# Fitting a minibinder to a bacterial four-helix bundle

The surface covered by this binder is a stretch of neighbouring helices on a bacterial four-helix bundle protein. A tryptophan lies toward one end and tyrosines and arginines toward the other, with aliphatic side chains and serines between them. The binder, 71 residues long, lays its second and third helices against this face.

Target sequence: MRNFKNIQAWILASDLAVQIYTRTSNFPKEERYGLISQMRRAAISTLANIAEGAGRQHKKDYLNFLYIARGSLSETEALLEISRRLLFLKGSLFEELTAICKKTARCLYGLIRAVEFEVHCPWSVVHSPSNSPSNSLSNKGGSHV

Starting binder: MKNKSNKELFDEAMEYKKKFLKTKSEKEYMEASKEVNKILLELNDRNEEELFEKVMKILIILKKEFKELLK

Folding the sequences together gives this model.
């Protein structure tokens, strides 16, 4: 069963992706392959990496996808600031989108901390450390699209 | 996915929508959302604005129906 924090992060990142799509539709069309595309990619990548991590059985793999999602969310925030400075977003709309980003970031941070605790806490390996060597962390870094 | 045509990508997104709407389960929502997100990223990279918008509407439907499921 996925924990509640994962489901909540999934929902918030989905809401963010929809809002970014909606709010960039009115940006100047010359930004279609630049800022618009970059913002939409960053927001969707946040959601996609949370979703990809949730399907992983190994907590270290899950955590790595959550770190990637955190980076994509930070990129989304940076692109929102650029959009504000270019006057593509009015102040109140910028504040609304930034608030969604901050709420998503807080939820993602809580999820990351919970998964980090499971990786480092002995009882997260269910009763016995004696089974740990056969279930050692993967040494191969892997990323999916 | 990288070697799939635009038509194949869109047809797959429609199939994931259909499967979720038929079952309306959390498991089918999570699978559909995951795969539709990958299709959106690919269509965005291809600069396929019209198809991206169509698939984005699929994501919006999935999100709306999942929120109703959680009530």
């Amino acid at each position: 069963m996925r924990n509640f924090k994962n489901i909540q992060a999934w929902i918030l990142a989905s809401d963010l992706a929809v809002q970014i799509y909606t709010r960039t539709s009115n940006f100047p069309k010359e930004e279609r392959y630049g800022l618009i595309s970059q913002m939409r990619r960053a927001a969707i990548s946040t959601l996609a990496n949370i979703a990809e991590g949730a399907g992983r059985q190994h907590k270290k793999d899950y955590l790595n996808f959550l770190y990637i999602a955190r980076g994509s969310l930070s990129e989304t925030e940076a692109l929102l600031e650029i959009s504000r400075r270019l006057l593509f977003l009015k102040g109140s709309l910028f504040e609304e989108l930034t608030a969604i980003c901050k709420k998503t970031a807080r939820c993602l941070y809580g999820l990351i901390r919970a998964v980090e605790f499971e990786v480092h806490c002995p009882w997260s390996v269910v009763h016995s450390p004696s089974n740990s060597p056969s279930n050692s962390l993967s040494n191969k870094g892997g990323s999916h699209v | 996915m990288k070697n799939k045509s635009n038509k194949e990508l869109f047809d797959e997104a429609m199939e994931y929508k259909k499967k979720f709407l038929k079952t309306k389960s959390e498991k089918e929502y999570m699978e559909a959302s995951k795969e539709v997100n990958k299709i959106l990223l690919e269509l965005n990279d291809r600069n396929e604005e019209e198809l991206f918008e169509k698939v984005m509407k699929i994501l919006i439907i999935l999100k709306k129906e999942f929120k109703e499921l959680l009530k």

Every structure and binding outcome here is computed, and nothing has been measured. A script chooses the mutations, and each mutant is built on and compared with the incumbent, the best design so far.

1. Problem: Binder Leu59 has no steady contact, while Lys63 lies against target Ser14 and Val18 and forms a salt bridge with Asp15. Is L59F+K63L tolerated without loss of affinity? Solution: Yes, and predicted affinity even improves greatly, making this the incumbent. Phe59 reaches target Ser14, Val18 and Leu47, while Leu63 keeps only Ser14. The ring plausibly buries enough greasy surface to outweigh the lost bridge, though the mutations are not tested separately.

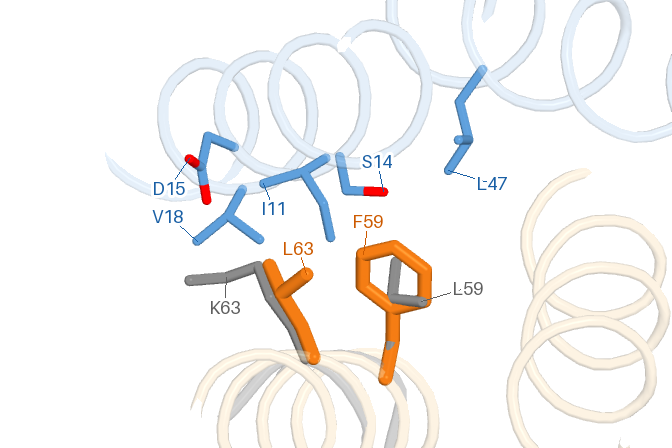
L59F and K63L near target Ser14, Asp15, Val18 and Leu47, with old side chains gray, new ones orange and target residues blue. Throughout, dashed lines are the polar contacts of just the one model drawn; the description keeps to bonds found in a majority of the models.

2. Problem: Binder Leu40 grazes target Ile44, and Lys67 pairs with target Asp15. Does binding survive L40F+K67Y intact? Solution: No, predicted binding weakens severely, and the mutant has no reliable placement on the target. Crowding at position 40 or the lost charge at 67 could be responsible.

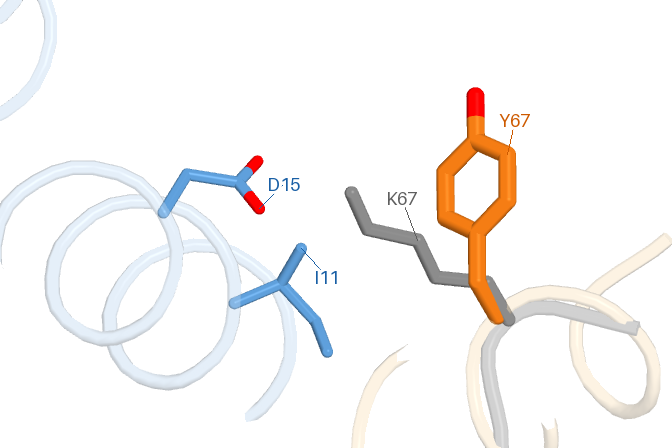
K67Y overlaid on the incumbent's pose, with target Ile11 and Asp15.

3. Problem: Binder Met30 touches target Met1 and Trp10, and Asn44 hydrogen-bonds to target Ser37, including its backbone. Does M30L+N44F weaken or strengthen the association? Solution: It weakens it sharply in the prediction, again leaving no trustworthy complex. A rigid ring may not fit where the small amide sat, but M30L cannot be cleared of blame.

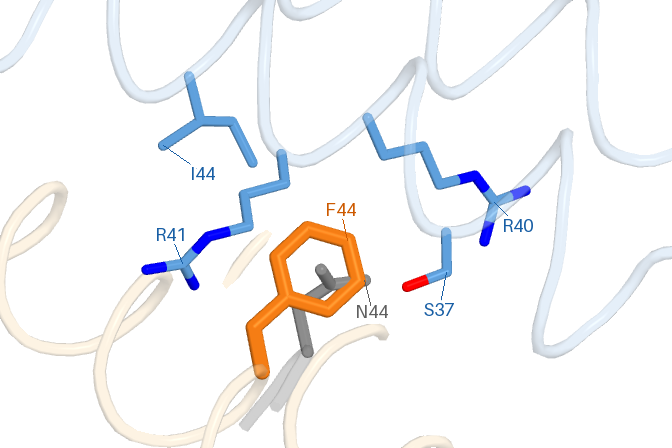
N44F with target Ser37, Arg40, Arg41 and Ile44.

4. Problem: Binder Asn37 rests on target Leu47, and Phe59 on target Ser14, Val18 and Leu47. Is N37H+F59L an improvement or a regression? Solution: A large predicted regression. His37 adds contact with target Ile44, but Leu59 holds nothing steadily. Leucine seems too short to reach this patch, although the bulkier histidine may also cost something.

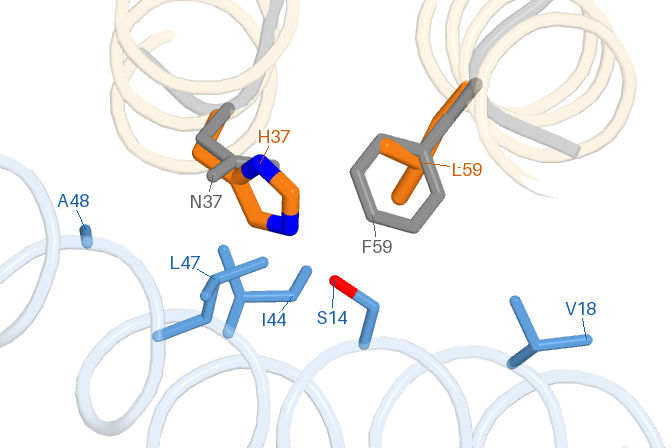
N37H and F59L with target Ser14, Val18, Ile44, Leu47 and Ala48.

5. Problem: Binder Met30 meets target Met1 and Trp10, Glu49 brushes target Arg40, and Phe66 sits on target Ile11. Is binding enhanced by M30I+E49R+F66Y? Solution: No, predicted binding is essentially unaltered, so the incumbent stays. Ile30 keeps Trp10, Tyr66 keeps Ile11, and Arg49 finds target Tyr33 and a salt bridge with Glu30. A new ion pair need not pay, perhaps because water competes for it.

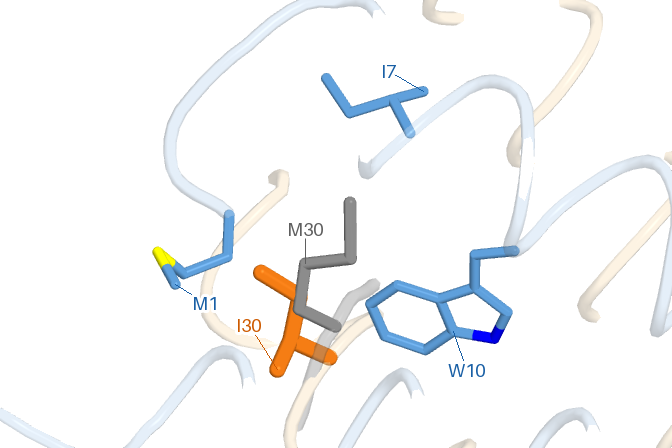
M30I with target Met1, Ile7 and Trp10.

6. Problem: Binder Lys38 only skims target Glu52, while Phe52 nestles against target Tyr21, Arg40 and Ile44. Is K38R+F52I tolerated without loss of affinity? Solution: No, much predicted affinity is lost. Arg38 forms a salt bridge with Glu52, but Ile52 hardly reaches Tyr21 and Ile44. The binder shifts, and its Met30 and Ser33 leave target Trp10, suggesting that the broad ring helps seat the whole interface.

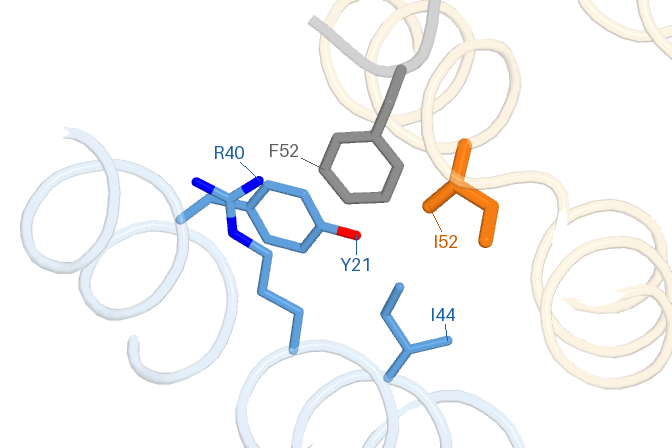
F52I with target Tyr21, Arg40 and Ile44.

7. Problem: Binder Lys34 touches target Ala51 and pairs with Glu52, Asn44 hydrogen-bonds to target Ser37, and Leu63 touches target Ser14. Does binding survive K34R+N44L+L63H intact? Solution: Yes, and it is predicted to improve, giving a new incumbent. Arg34 keeps only Ala51, Leu44 lies along target Arg40 and Arg41, and His63 contacts target Ile11 and Ser14 while hydrogen-bonding to Asp15. Leucine may suit the arginines' hydrocarbon stems and histidine the partly polar patch, but the credit cannot be divided.

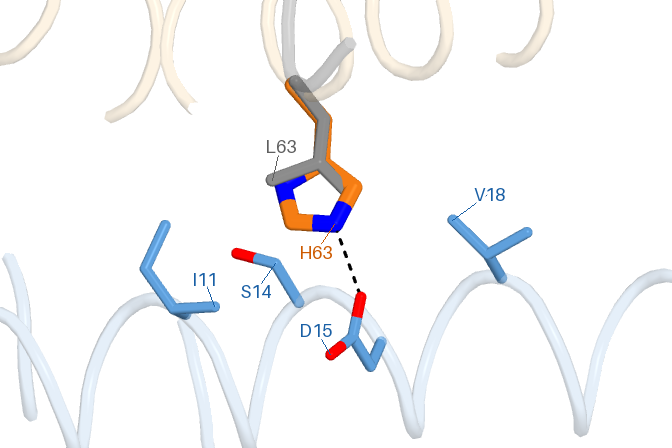
L63H with target Ile11, Ser14, Asp15 and Val18.

8. Problem: Binder Glu26 hydrogen-bonds to target Asn3, and Met30 now touches target Ile7 and Trp10. Does E26H+M30Y weaken or strengthen the association? Solution: Neither, according to the model, and the incumbent stands. His26 has no lasting partner and Tyr30 keeps only Trp10, so the bond to Asn3 appears dispensable.

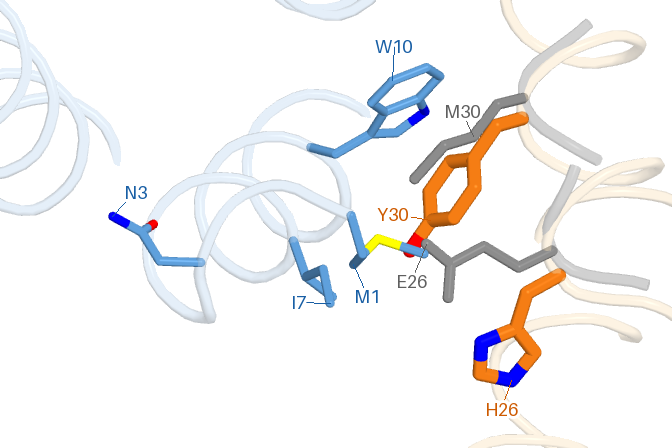
E26H and M30Y with target Met1, Asn3, Ile7 and Trp10.

9. Problem: Binder Glu26 bonds to target Asn3, Asp45 pairs with target Arg41, and Lys57 has no steady contact. Is E26Y+D45T+K57I an improvement or a regression? Solution: A predicted regression. Neither Tyr26 nor Ile57 engages the target, and Thr45 offers Arg41 only a neutral hydrogen bond. Since losing the Asn3 bond was harmless before, the missing salt bridge is the likelier cause.

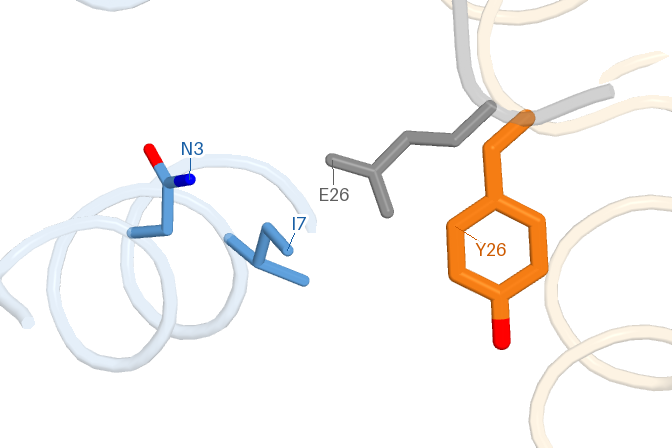
E26Y with target Asn3 and Ile7.

10. Problem: Binder Asp45 pairs with target Arg41, Glu53 leans on target Tyr21, and Phe59 covers target Ser14, Val18 and Leu47. Is binding enhanced by D45L+E53L+F59V? Solution: No, predicted binding is greatly diminished, with no dependable docking arrangement. Removing the acid at 45 and shrinking the ring at 59 are both plausible causes, and E53L may contribute.

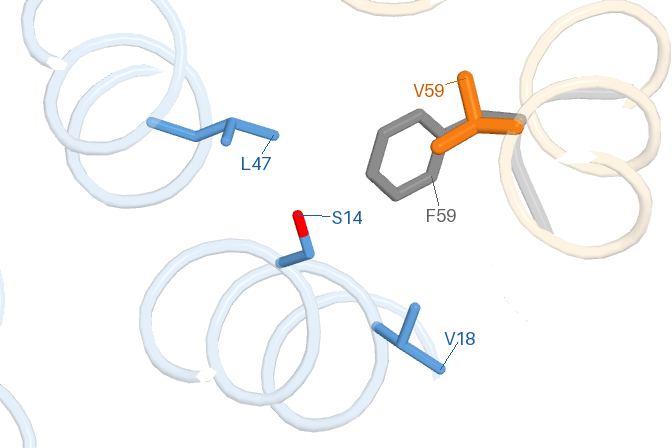
F59V overlaid on the incumbent's pose, with target Ser14, Val18 and Leu47.

11. Problem: Binder Leu44 lies on target Arg40 and Arg41, and Asp45 forms a salt bridge with that same Arg41. Is L44Y+D45E tolerated without loss of affinity? Solution: No, predicted affinity falls steeply. Tyr44 touches target Ser37 and Arg41 but not Arg40, and Glu45 has no stable partner despite keeping the charge. The ring may be too bulky, or the longer acid poorly placed.

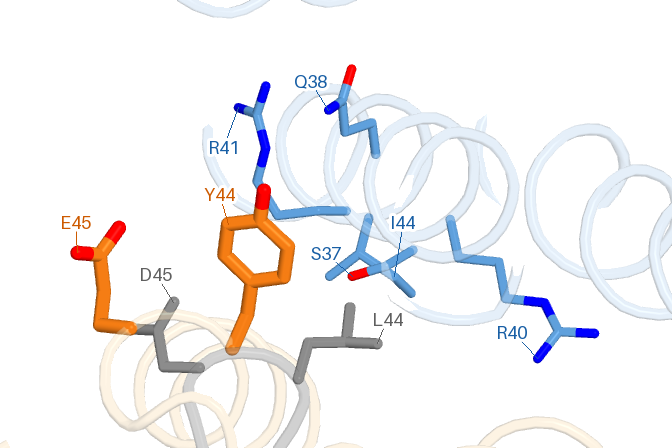
L44Y and D45E with target Ser37, Gln38, Arg40, Arg41 and Ile44.

12. Problem: Binder Met30 touches target Ile7 and Trp10, and Asn37 faces target Leu47 and Ala48. Does binding survive M30K+N37A intact? Solution: Yes, and the prediction improves, so this becomes the incumbent. Lys30 stays on Trp10, Ala37 keeps both partners, and binder Arg34, Leu41 and His63 pick up target Trp10, Ser45 and Val18, respectively. Small, helix-friendly alanine may let the surfaces close without burying an amide, though its effect is not isolated.

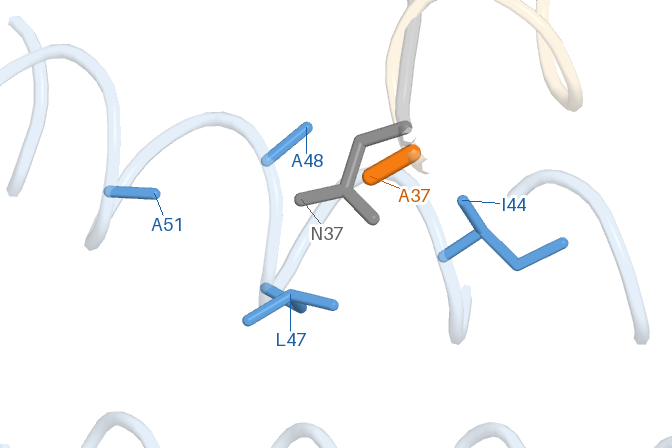
N37A with target Ile44, Leu47, Ala48 and Ala51.

13. Problem: Binder Lys30 rests on target Trp10, and Phe59 on target Ser14, Val18 and Leu47. Does K30W+F59Q weaken or strengthen the association? Solution: It is predicted to weaken it. Trp30 spreads over target Ile7, Trp10 and Ile11, but Gln59 scarcely meets Leu47, and binder Lys67 loses its bridge to target Asp15. Extra packing at the edge apparently cannot replace the central ring.

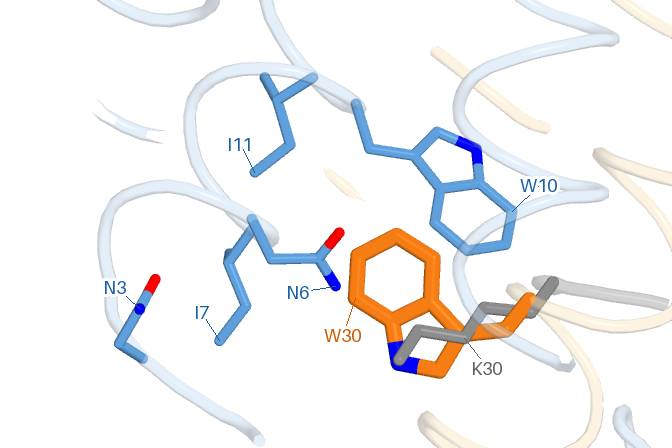
K30W with target Asn3, Asn6, Ile7, Trp10 and Ile11.

14. Problem: Binder Arg34 touches target Trp10 and Ala51, and Glu53 both leans on and hydrogen-bonds to target Tyr21. Is R34L+E53D an improvement or a regression? Solution: Neither; it is modelled on par, and the incumbent remains. Leu34 covers target Ala48 and Ala51, while Asp53 preserves both interactions with Tyr21. Position 34 seems not to need a charge.

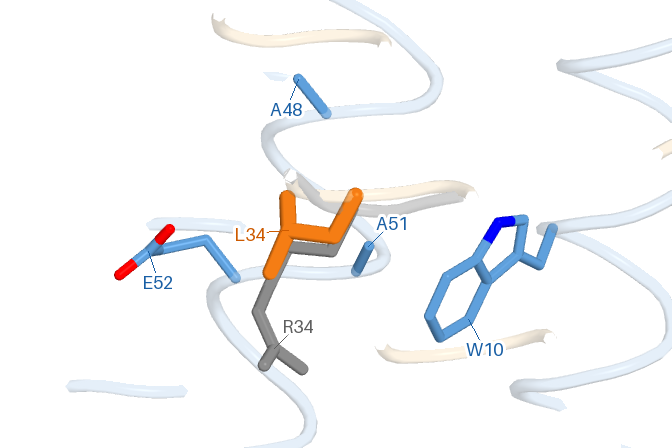
R34L with target Trp10, Ala48, Ala51 and Glu52.

15. Problem: Binder Glu26 now just brushes target Ile7, and Lys30 rests on target Trp10. Is binding enhanced by E26F+K30S? Solution: No, computed binding is much the same, and neither mutation is kept. Phe26 settles on Ile7 and even little Ser30 touches Trp10, suggesting a permissive rim.

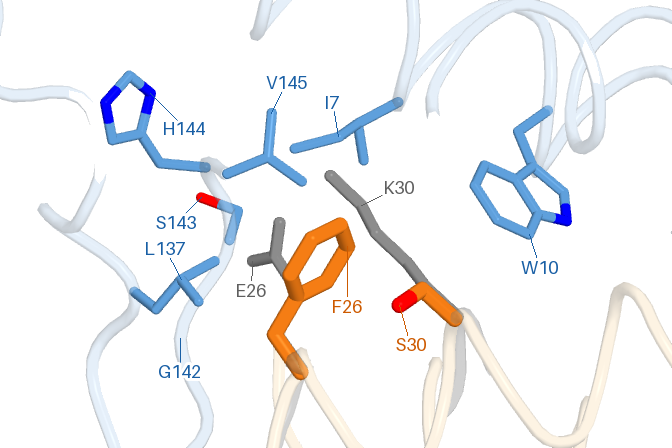
E26F and K30S with target Ile7, Trp10, Leu137 and Gly142 through Val145.

16. Problem: Binder Ser33 packs against and hydrogen-bonds to target Trp10, and Glu49 now pairs with target Arg32. Is S33T+E49R tolerated without loss of affinity? Solution: Yes, with predicted affinity unchanged, so the incumbent holds. Thr33 retains the hydrogen bond, while Arg49 only grazes Arg32. That salt bridge probably contributes little, though new hydrogen bonds from binder Tyr29 to target Ser14 and binder Lys30 to target Asn6 may compensate.

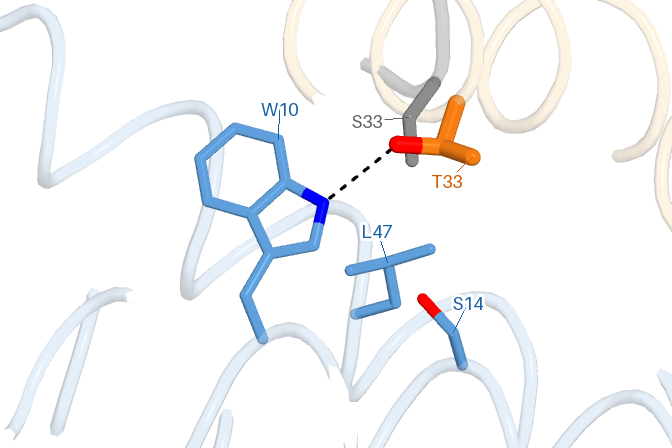
S33T with target Trp10, Ser14 and Leu47.

17. Problem: Binder Lys30 touches target Trp10, and Phe66 touches target Ile7 and Ile11. Does binding survive K30H+F66Y intact? Solution: Yes, it is predicted intact but no better, and the incumbent is retained. His30 keeps Trp10 and Tyr66 keeps Ile11, so there seems to be room for the added hydroxyl.

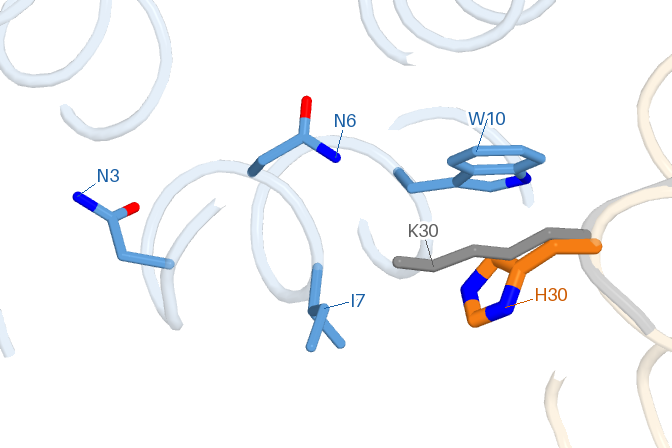
K30H with target Asn3, Asn6, Ile7 and Trp10.

18. Problem: Binder Arg34 touches target Trp10 and Ala51, Ala37 sits on target Leu47 and Ala48, and His63 contacts target Ser14 and Val18 while hydrogen-bonding to Asp15. Does R34L+A37S+H63F weaken or strengthen the association? Solution: Neither, in the prediction, so nothing is carried forward. Leu34 meets target Ala48, Ala51 and Glu52, Ser37 makes only light contact, and Phe63 covers target Ile11, Ser14 and Asp15. Added nonpolar packing may offset the loss of both the histidine's bond and binder Lys67's bridge to Asp15.

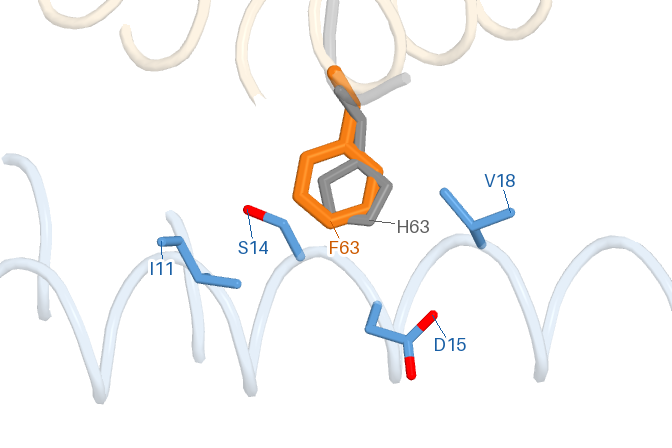
H63F with target Ile11, Ser14, Asp15 and Val18.

The best design overall is mutant 12, which carries M30K+K34R+N37A+N44L+L59F+K63H relative to the start. It is predicted to bind far better than the starting binder, with a confidently modelled interface.

Final binder: MKNKSNKELFDEAMEYKKKFLKTKSEKEYKEASREVAKILLELLDRNEEELFEKVMKIFIILHKEFKELLK

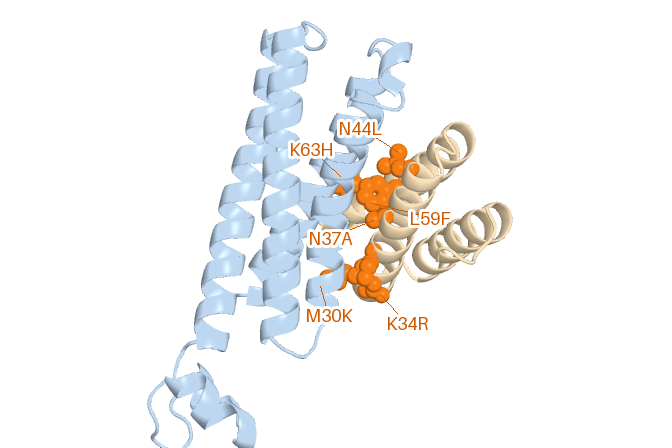
The whole final complex, with the target pale blue, the binder pale orange and side chains that differ from the start as orange spheres.

So what does this target want? Because mutations come in groups, each preference is an inference. The predictions most clearly favor phenylalanine at binder position 59, over target Ser14, Val18 and Leu47, since every mutant that replaces it does worse. They also favor phenylalanine at 52, against target Tyr21, Arg40 and Ile44. Binder Leu40, Leu41, Met56 and Ile60 supply the surrounding nonpolar packing.

Beside target Arg40 and Arg41, the favored pair is leucine at binder position 44 and aspartate at 45. Position 37 suits a small residue against target Leu47 and Ala48, and 33 takes serine or threonine to bond with target Trp10. Near target Asp15, histidine or phenylalanine serves at binder position 63, with lysine at 67. Binder positions 26, 30, 34 and 49 accept varied chemistry, and 66 takes phenylalanine or tyrosine.

The predictions advise against shrinking the rings at binder positions 52 and 59, replacing its Asp45, or putting an aromatic at 44. More tentatively, they disfavor histidine at 37 and the combination of aromatics at 40 and 67.